The target was a RidA family protein from Pseudomonadota.

Target sequence: MLEAVRSVADYHTLDEAEVLIGYMDGAAGLTGARNMTRSYWHGWRNGAVDAGFVDPDEAQLELEIDFATLAEL

Starting minibinder sequence: LKELIKKLLELIDDYEKSGGKKKYGSKVVAAFMEVWAYILENLADPNNEVYKALKKLEKELGKVAAKGIGAMPEVIKLMKKFAEEVKNN

Structure prediction before any mutation:
Amino acid sequence: MLEAVRSVADYHTLDEAEVLIGYMDGAAGLTGARNMTRSYWHGWRNGAVDAGFVDPDEAQLELEIDFATLAEL
Amino acid sequence: LKELIKKLLELIDDYEKSGGKKKYGSKVVAAFMEVWAYILENLADPNNEVYKALKKLEKELGKVAAKGIGAMPEVIKLMKKFAEEVKNN
């Protein structure tokens, strides 16, 4: 089971190239890959939300909060 | 490649005129994926300037997309900059 990205610490573990592939697939409305990685899945969810295909999930909202909290430091 | 770039830029213009509607953003991304596939299939040479620009763009896009939701306006801005550079070369 893939763990959702919820924090800036999780964000730093990602492979940005895989995130990008997922983001483009999700934004274009394509079905996610069967053997997707955490990085791909993170990107896919972000793209799908940004294109209006799905609603944001709790983890995406928690990540936004974590980025905002760290920006205050 | 020039035809694909023209299509991409036209869709970006549509996105901007719509005020950033999500469905237009989806179409821009799909058109960019066609450009991306073409370059990888036909111009995949480390010394090719278009290929090098694409790889730089991939790094920039990946960083933006990974930060979370709400990335579409910046994603499209970066795609537009790339497409204009390719058009002018």

Nothing here was measured experimentally: the structures and the effects on binding are all computational predictions.

## Candidate 1: I69F

I69F, in a binder loop, gave a predicted improvement in binding over the starting design. The isoleucine had rested against the target's N46, V49, P56 and Q60. Phenylalanine kept V49, P56 and Q60, reached on to the target's L61 and E64, and engaged N46 through a backbone hydrogen bond. The larger, flat ring probably covered more of this partly hydrophobic patch. F69 was carried forward.

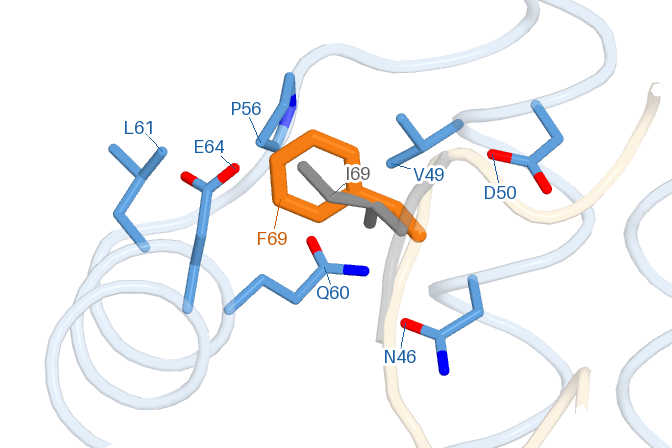
I69F, with the old side chain in gray, the new one in orange and target residues, including V49, P56, L61 and E64, in blue. The close-ups each come from a single predicted structure, whose polar contacts are dashed; only those that persist from model to model count as bonds in the text.

## Candidate 2: K67Y and F69S

With K67Y and F69S, the binder's predicted hold on the target was far weaker than in the best design so far. The lysine, in helix 3, had lain against the target's Y11 and F67, whereas tyrosine touched only F67. Serine made a hydrogen bond to the target's E64, but of the ring's other partners it retained only V49. Binder K63 also left the target's E16. An exposed hydrogen bond was probably poor compensation for so much packing, although either replacement could have contributed.

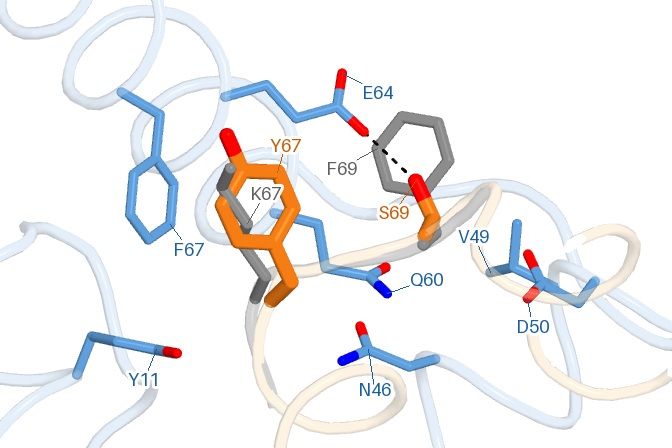
F69S and K67Y, shown with target residues including Y11, V49, E64 and F67.

## Candidate 3: M33Y, L61F, G62R and G70Y

The variant with M33Y, L61F, G62R and G70Y was expected to bind far less avidly than the best design so far. Locally, it looked richer. Y33 kept the target's M24 and hydrogen-bonded to D25, F61 added the target's Y23 to L20, and R62 formed a salt bridge with the target's E16, which glycine had only grazed. Y70 preserved the backbone bond to the target's D50.

Elsewhere, binder M72 gained the target's A51, but the backbone bonds from F69 to target N46 and from M72 to target Y23 disappeared, as did K63's contact with target E16. The added bulk may have disturbed the fit, particularly where it displaced glycines.

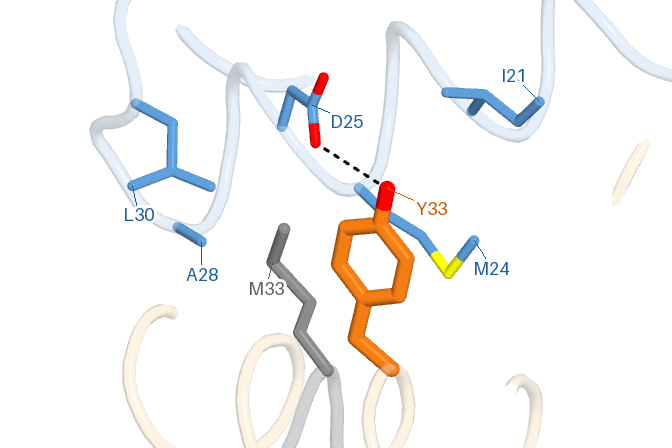
M33Y, shown with target residues including I21, M24 and D25.

## Candidate 4: M33L and G68V

M33L with G68V was a large predicted regression from the best design so far. Leucine, in helix 2, met the target's M24 just as methionine had. The loop glycine had only brushed the target's N46, while valine leaned on the target's L63 and E64. Meanwhile, binder W36, E58 and K63 lost the target's I21, L20 and E16, respectively. Valine tolerates fewer backbone conformations than glycine and may have shifted the loop and its neighbouring helices, but it was not tested alone.

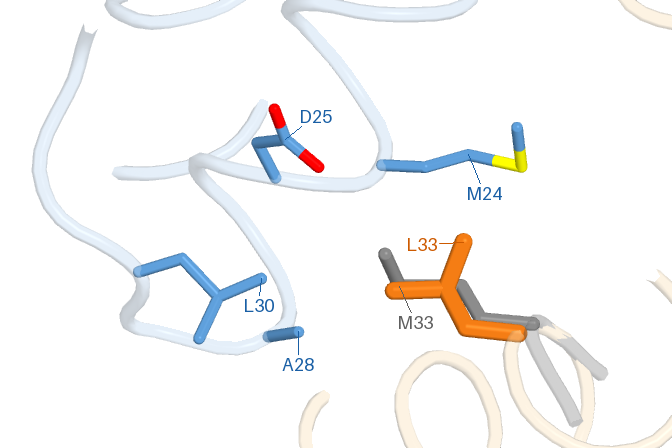
M33L, shown with the target's M24, D25, A28 and L30.

## Candidate 5: K22V, S26R, A66S and F69P

In the K22V, S26R, A66S and F69P variant, the modelled hold on the target was weaker. In helix 2, lysine had spanned the target's D50, A51 and G52, but valine reached only A51. R26 stayed against the target's F53 and traded serine's hydrogen bond to the A27 backbone for one to the A51 backbone. S66 kept the target's Y11 and H42 but lost V19, and P69 retained only the target's V49 and Q60.

New contacts from binder W36 and M79 to the target's L20 and M24 apparently did not make up for the thinner packing. The best design so far still carried only I69F.

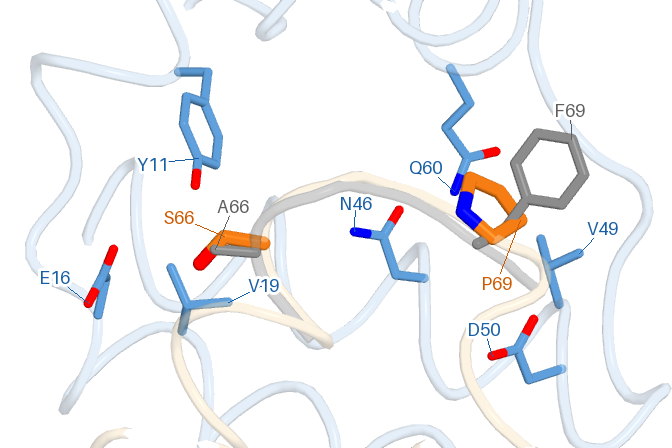
F69P and A66S, shown with target residues including Y11, V19, V49 and Q60.

## Candidate 6: F69P

The variant with F69P alone was predicted to bind less avidly than the best design so far. Proline again touched the target's V49 and Q60, giving up P56, L61, E64 and the backbone bond to N46. Binder K63 gained a backbone bond to the target's Y11, while K22 lost the target's G52. Proline's short reach and constrained backbone probably both mattered, and this replacement was enough by itself to produce a setback.

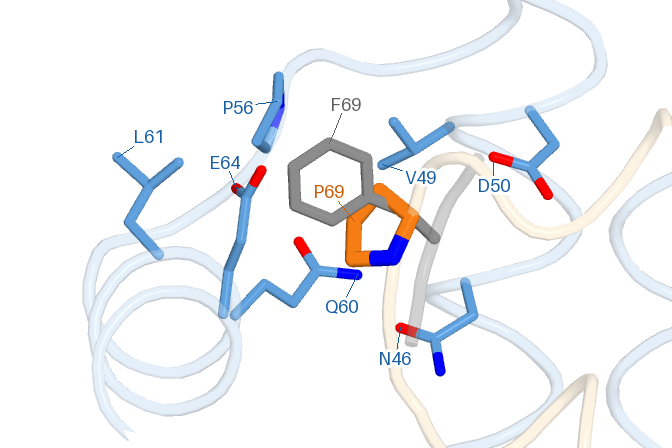
F69P, shown with target residues including N46, V49, P56 and Q60.

## Candidate 7: A65I and A66N

A65I and A66N, neighbours in helix 3, brought a large regression in computed binding. Isoleucine extended alanine's contact with the target's Y23 to V19 and L20, but the backbone bond to N46 was lost. N66 kept alanine's partners, the target's Y11, V19 and H42. Binder K63 and A71 lost the target's E16 and Y23, while F69 and M79 picked up packing against the target's N46 and M24. Larger residues may have crowded this closely fitting stretch, and asparagine put a polar amide against a mostly nonpolar surface. Neither was kept.

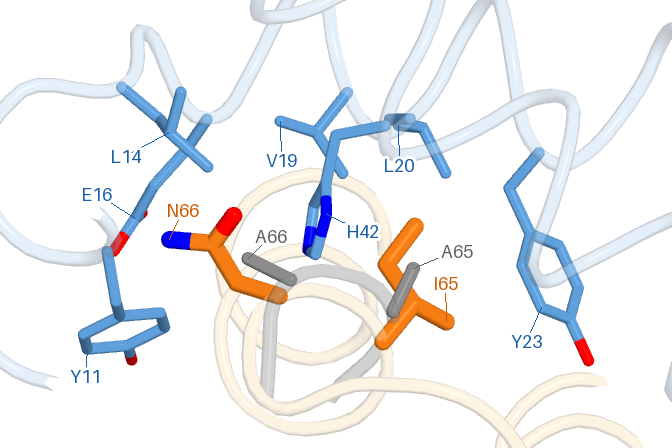
A66N and A65I, shown with target residues including Y11, V19, L20, Y23 and H42.

## Candidate 8: A71L and M72V

With A71L and M72V at the start of helix 4, the binder's expected grip was far weaker. Both original residues had made backbone bonds to the target's D50, and both had engaged the target's Y23. Leucine scarcely reached D50, and valine merely rested against it. Binder S26 also lost the target's F53, and F69 its bond to target N46.

The first turn of a helix exposes backbone NH groups that suit an aspartate well. The new side chains probably pushed that turn out of position, so this pair was also set aside.

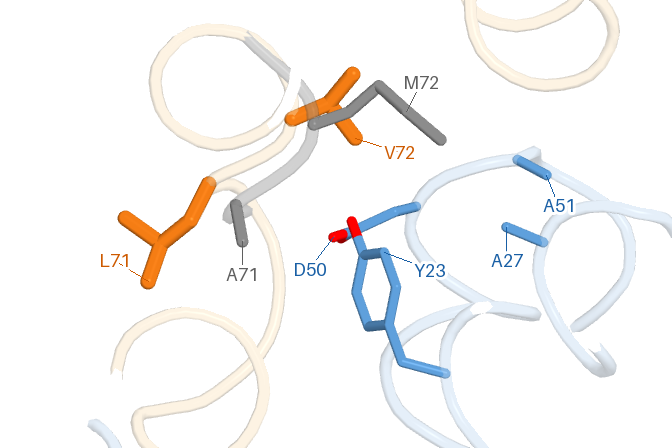
M72V and A71L, shown with the target's Y23, A27, D50 and A51.

## Candidate 9: A65V and F69M

The A65V and F69M variant was predicted to bind about as well as the best design so far. Valine added the target's V19 and L20 to Y23 and, unlike isoleucine earlier, retained the backbone bond to N46. Methionine kept all of phenylalanine's partners except the target's E64. Binder A71 and M72 lost their interactions with the target's Y23. Gains and losses may have cancelled, and the I69F design stayed in place.

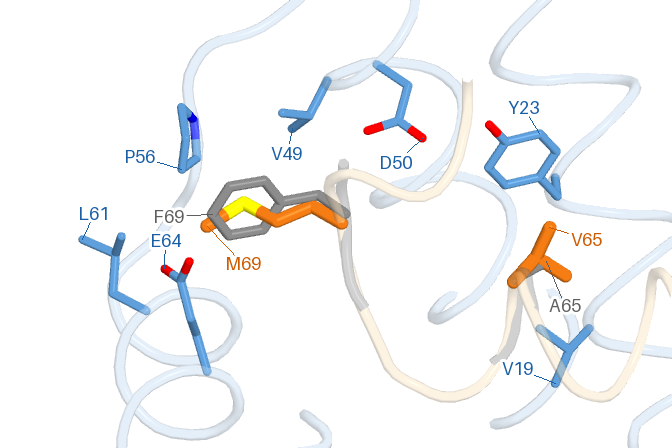
F69M and A65V, shown with target residues including V19, Y23, V49, P56 and L61.

## Candidate 10: Y38F, N47D, A65V and N89S

Y38F, N47D, A65V and N89S together gave a predicted improvement on the best design so far. Binder positions 38, 47 and 89 had no stable contact with the target before or after. V65 again sat against the target's V19, L20 and Y23 with its bond to N46 intact, and F69 now packed against N46 too. As before, A71 and M72 let go of the target's Y23.

Valine filling a small hydrophobic space was a plausible explanation, but indirect effects of the other replacements could not be excluded. All four were carried forward.

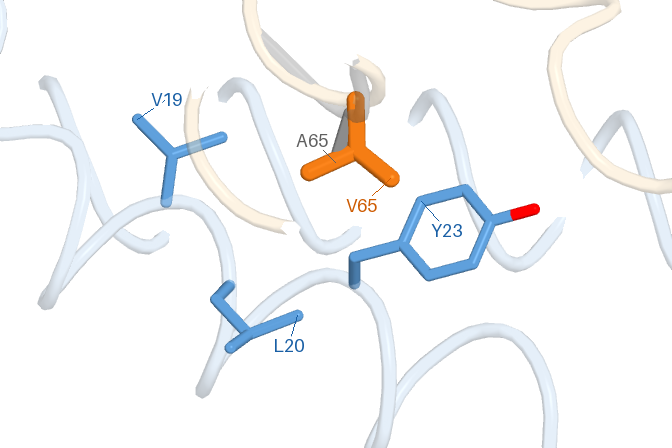
A65V, shown with the target's V19, L20 and Y23.

## Candidate 11: G62A

In the G62A variant, the predicted hold on the target was weaker. This helix 3 glycine had lain just at the edge of contact with the target's E16 and L20. Alanine pressed on E16, while binder K63 lost that same residue and V65 lost the target's V19. Alanine usually favors a helix, but here even a methyl group seemed to wedge the surfaces apart, consistent with the earlier candidate containing G62R. Glycine stayed.

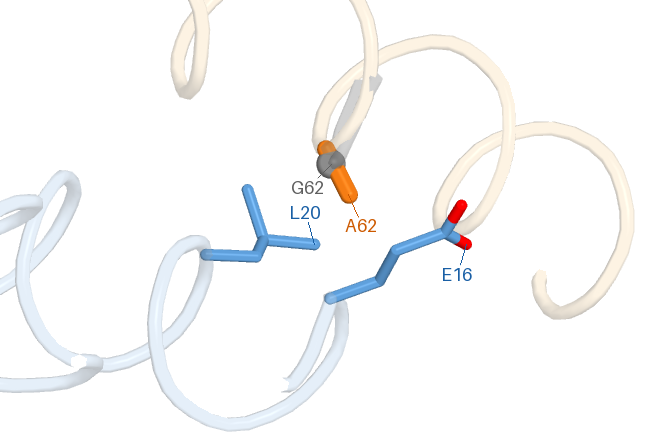
G62A, shown with the target's E16 and L20.

## Candidate 12: K22W and F69Y

The K22W and F69Y variant was expected to bind less avidly than the best design so far. Tryptophan kept the target's A51 and G52 but lost D50, removing a positive charge from beside that acid. Tyrosine preserved all of the phenylalanine's contacts and added a hydrogen bond to the target's E64. Either losing the lysine or the cost of stripping water from the hydroxyl could have been responsible, and neither replacement was retained.

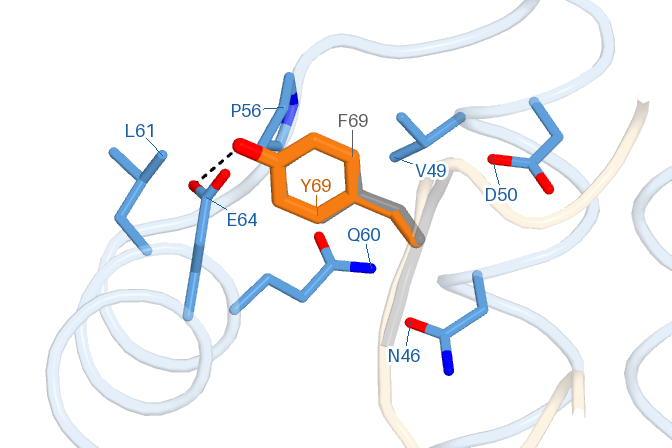
F69Y, shown with target residues including N46, V49, P56 and E64.

## Candidate 13: K23R

K23R left computed binding essentially unchanged from the best design so far. At this helix 2 position, lysine and arginine alike only skimmed the target's A51. Exchanging one long, positive side chain for another at the rim presumably offered little, and lysine remained.

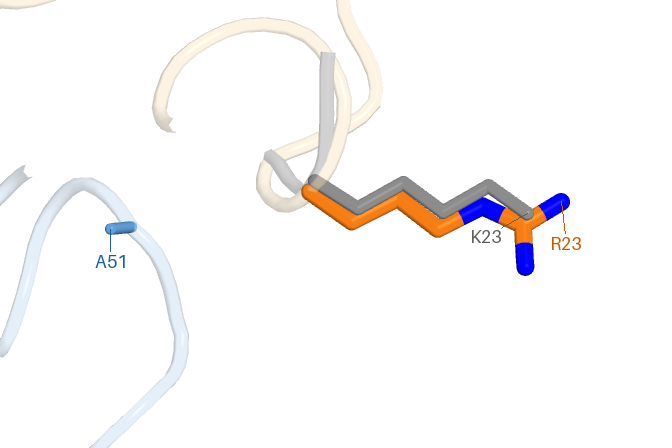
K23R, shown with the target's A51.

## Candidate 14: K22L, K63Q, A66G and F69L

With K22L, K63Q, A66G and F69L, the modelled hold on the target was far weaker. L22 lost the target's G52, and Q63 drew back from the target's E16, where lysine had supplied a complementary charge. G66 kept the backbone bond to the target's H42 but had no methyl group to offer Y11 and V19. L69 lost the target's L61 and E64 and the bond to N46. Binder M72 did gain the target's A51, but the accumulated losses probably outweighed it.

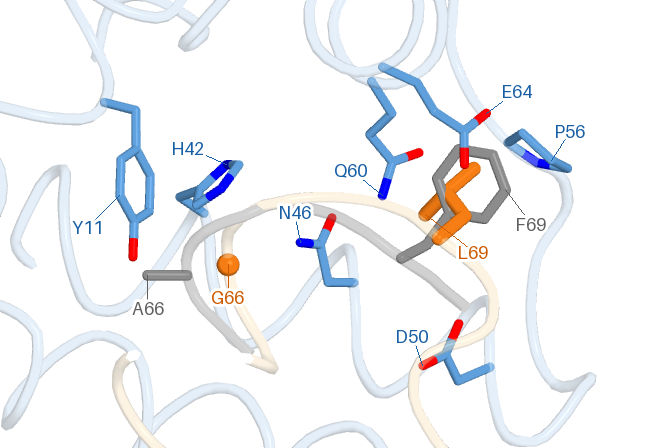
F69L and A66G, shown with target residues including Y11, H42, N46, P56 and E64.

## Candidate 15: L1M and P46E

The L1M and P46E variant was predicted to bind more avidly than the best design so far. One position was the binder's N terminus and the other lay in a loop, and neither made lasting contact with the target before or after. The contacts did not explain the gain. Both replacements were carried forward.

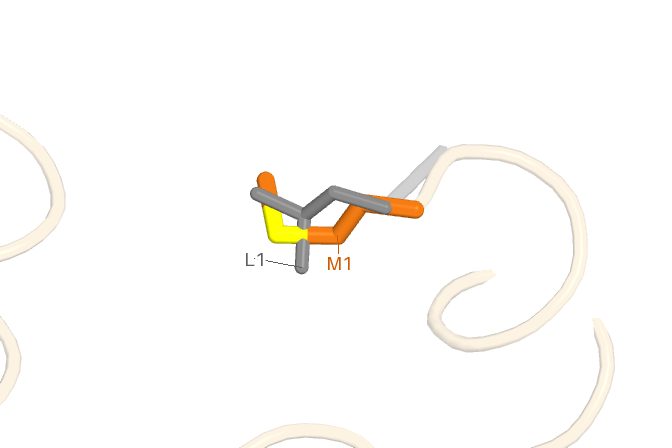
L1M, with no target residue close enough to be drawn.

## Candidate 16: M33R and K67R

M33R with K67R made no appreciable difference to predicted binding relative to the best design so far. R33 kept methionine's contact with the target's M24 and added a salt bridge to D25. R67 lay against the target's Y11 and F67 as lysine had, while binder W36 lost the target's I21. Arginine's long stem could apparently stand in at both sites, and the exposed salt bridge brought no evident net gain. Neither replacement was kept.

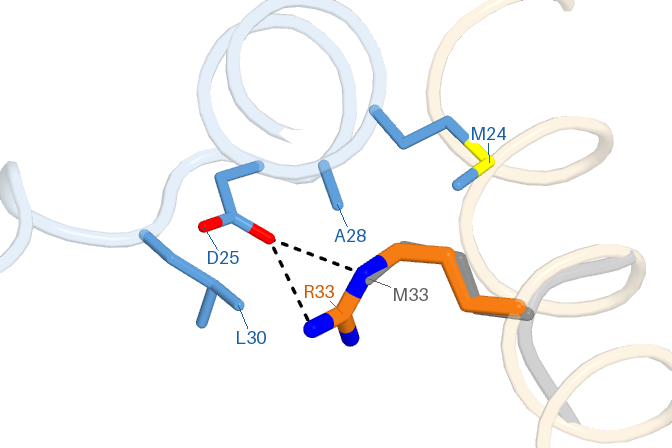
M33R, shown with the target's M24, D25, A28 and L30.

## The resulting design

The best design overall was candidate 15, carrying L1M, Y38F, P46E, N47D, A65V, I69F and N89S. It was predicted to bind far better than the starting design, with a confidently modelled interface.

Final sequence: MKELIKKLLELIDDYEKSGGKKKYGSKVVAAFMEVWAFILENLADEDNEVYKALKKLEKELGKVVAKGFGAMPEVIKLMKKFAEEVKNS

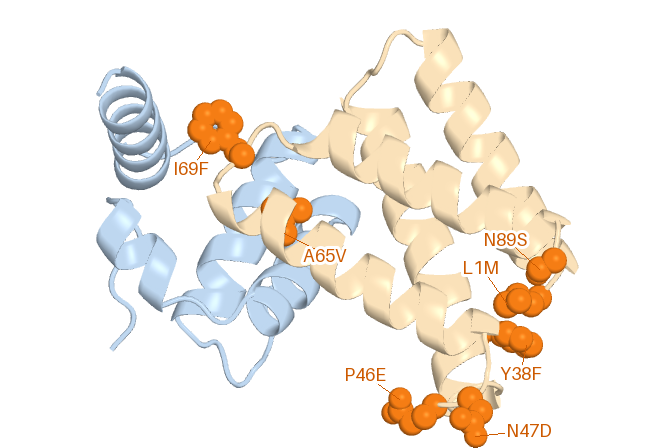
The final complex, with the target in pale blue, the binder in pale orange and the side chains that differ from the start as orange spheres.

## What the predictions favor

The predictions favored a large hydrophobic side chain at binder position 69, reaching across the target's V49, P56, Q60, L61 and E64. Phenylalanine had the clearest support, and methionine was tolerated alongside A65V. Along helix 3, they favored a close fit: glycine at 62, valine at 65 against the target's V19, L20 and Y23, and alanine at 66 against the target's Y11 and V19.

The better designs also kept backbone hydrogen bonds from binder residues 65 and 69 to target N46, from 66 to target H42, and from 70–72 to target D50. They retained long, positive side chains at binder positions 22, 63 and 67, beside the target's D50, E16 and Y11, respectively. Binder V29, F32, M33 and W36 covered the target's M24, though only position 33 was varied.

The clearest things to avoid were proline at 69 and added bulk at 62. With less certainty, because they came in combinations, the predictions also disfavored serine or leucine at 69, replacing the glycines at 68 and 70, and changing A66, A71 or M72. New side-chain hydrogen bonds and salt bridges never accompanied a predicted gain, so preserving the packing and backbone fit came first.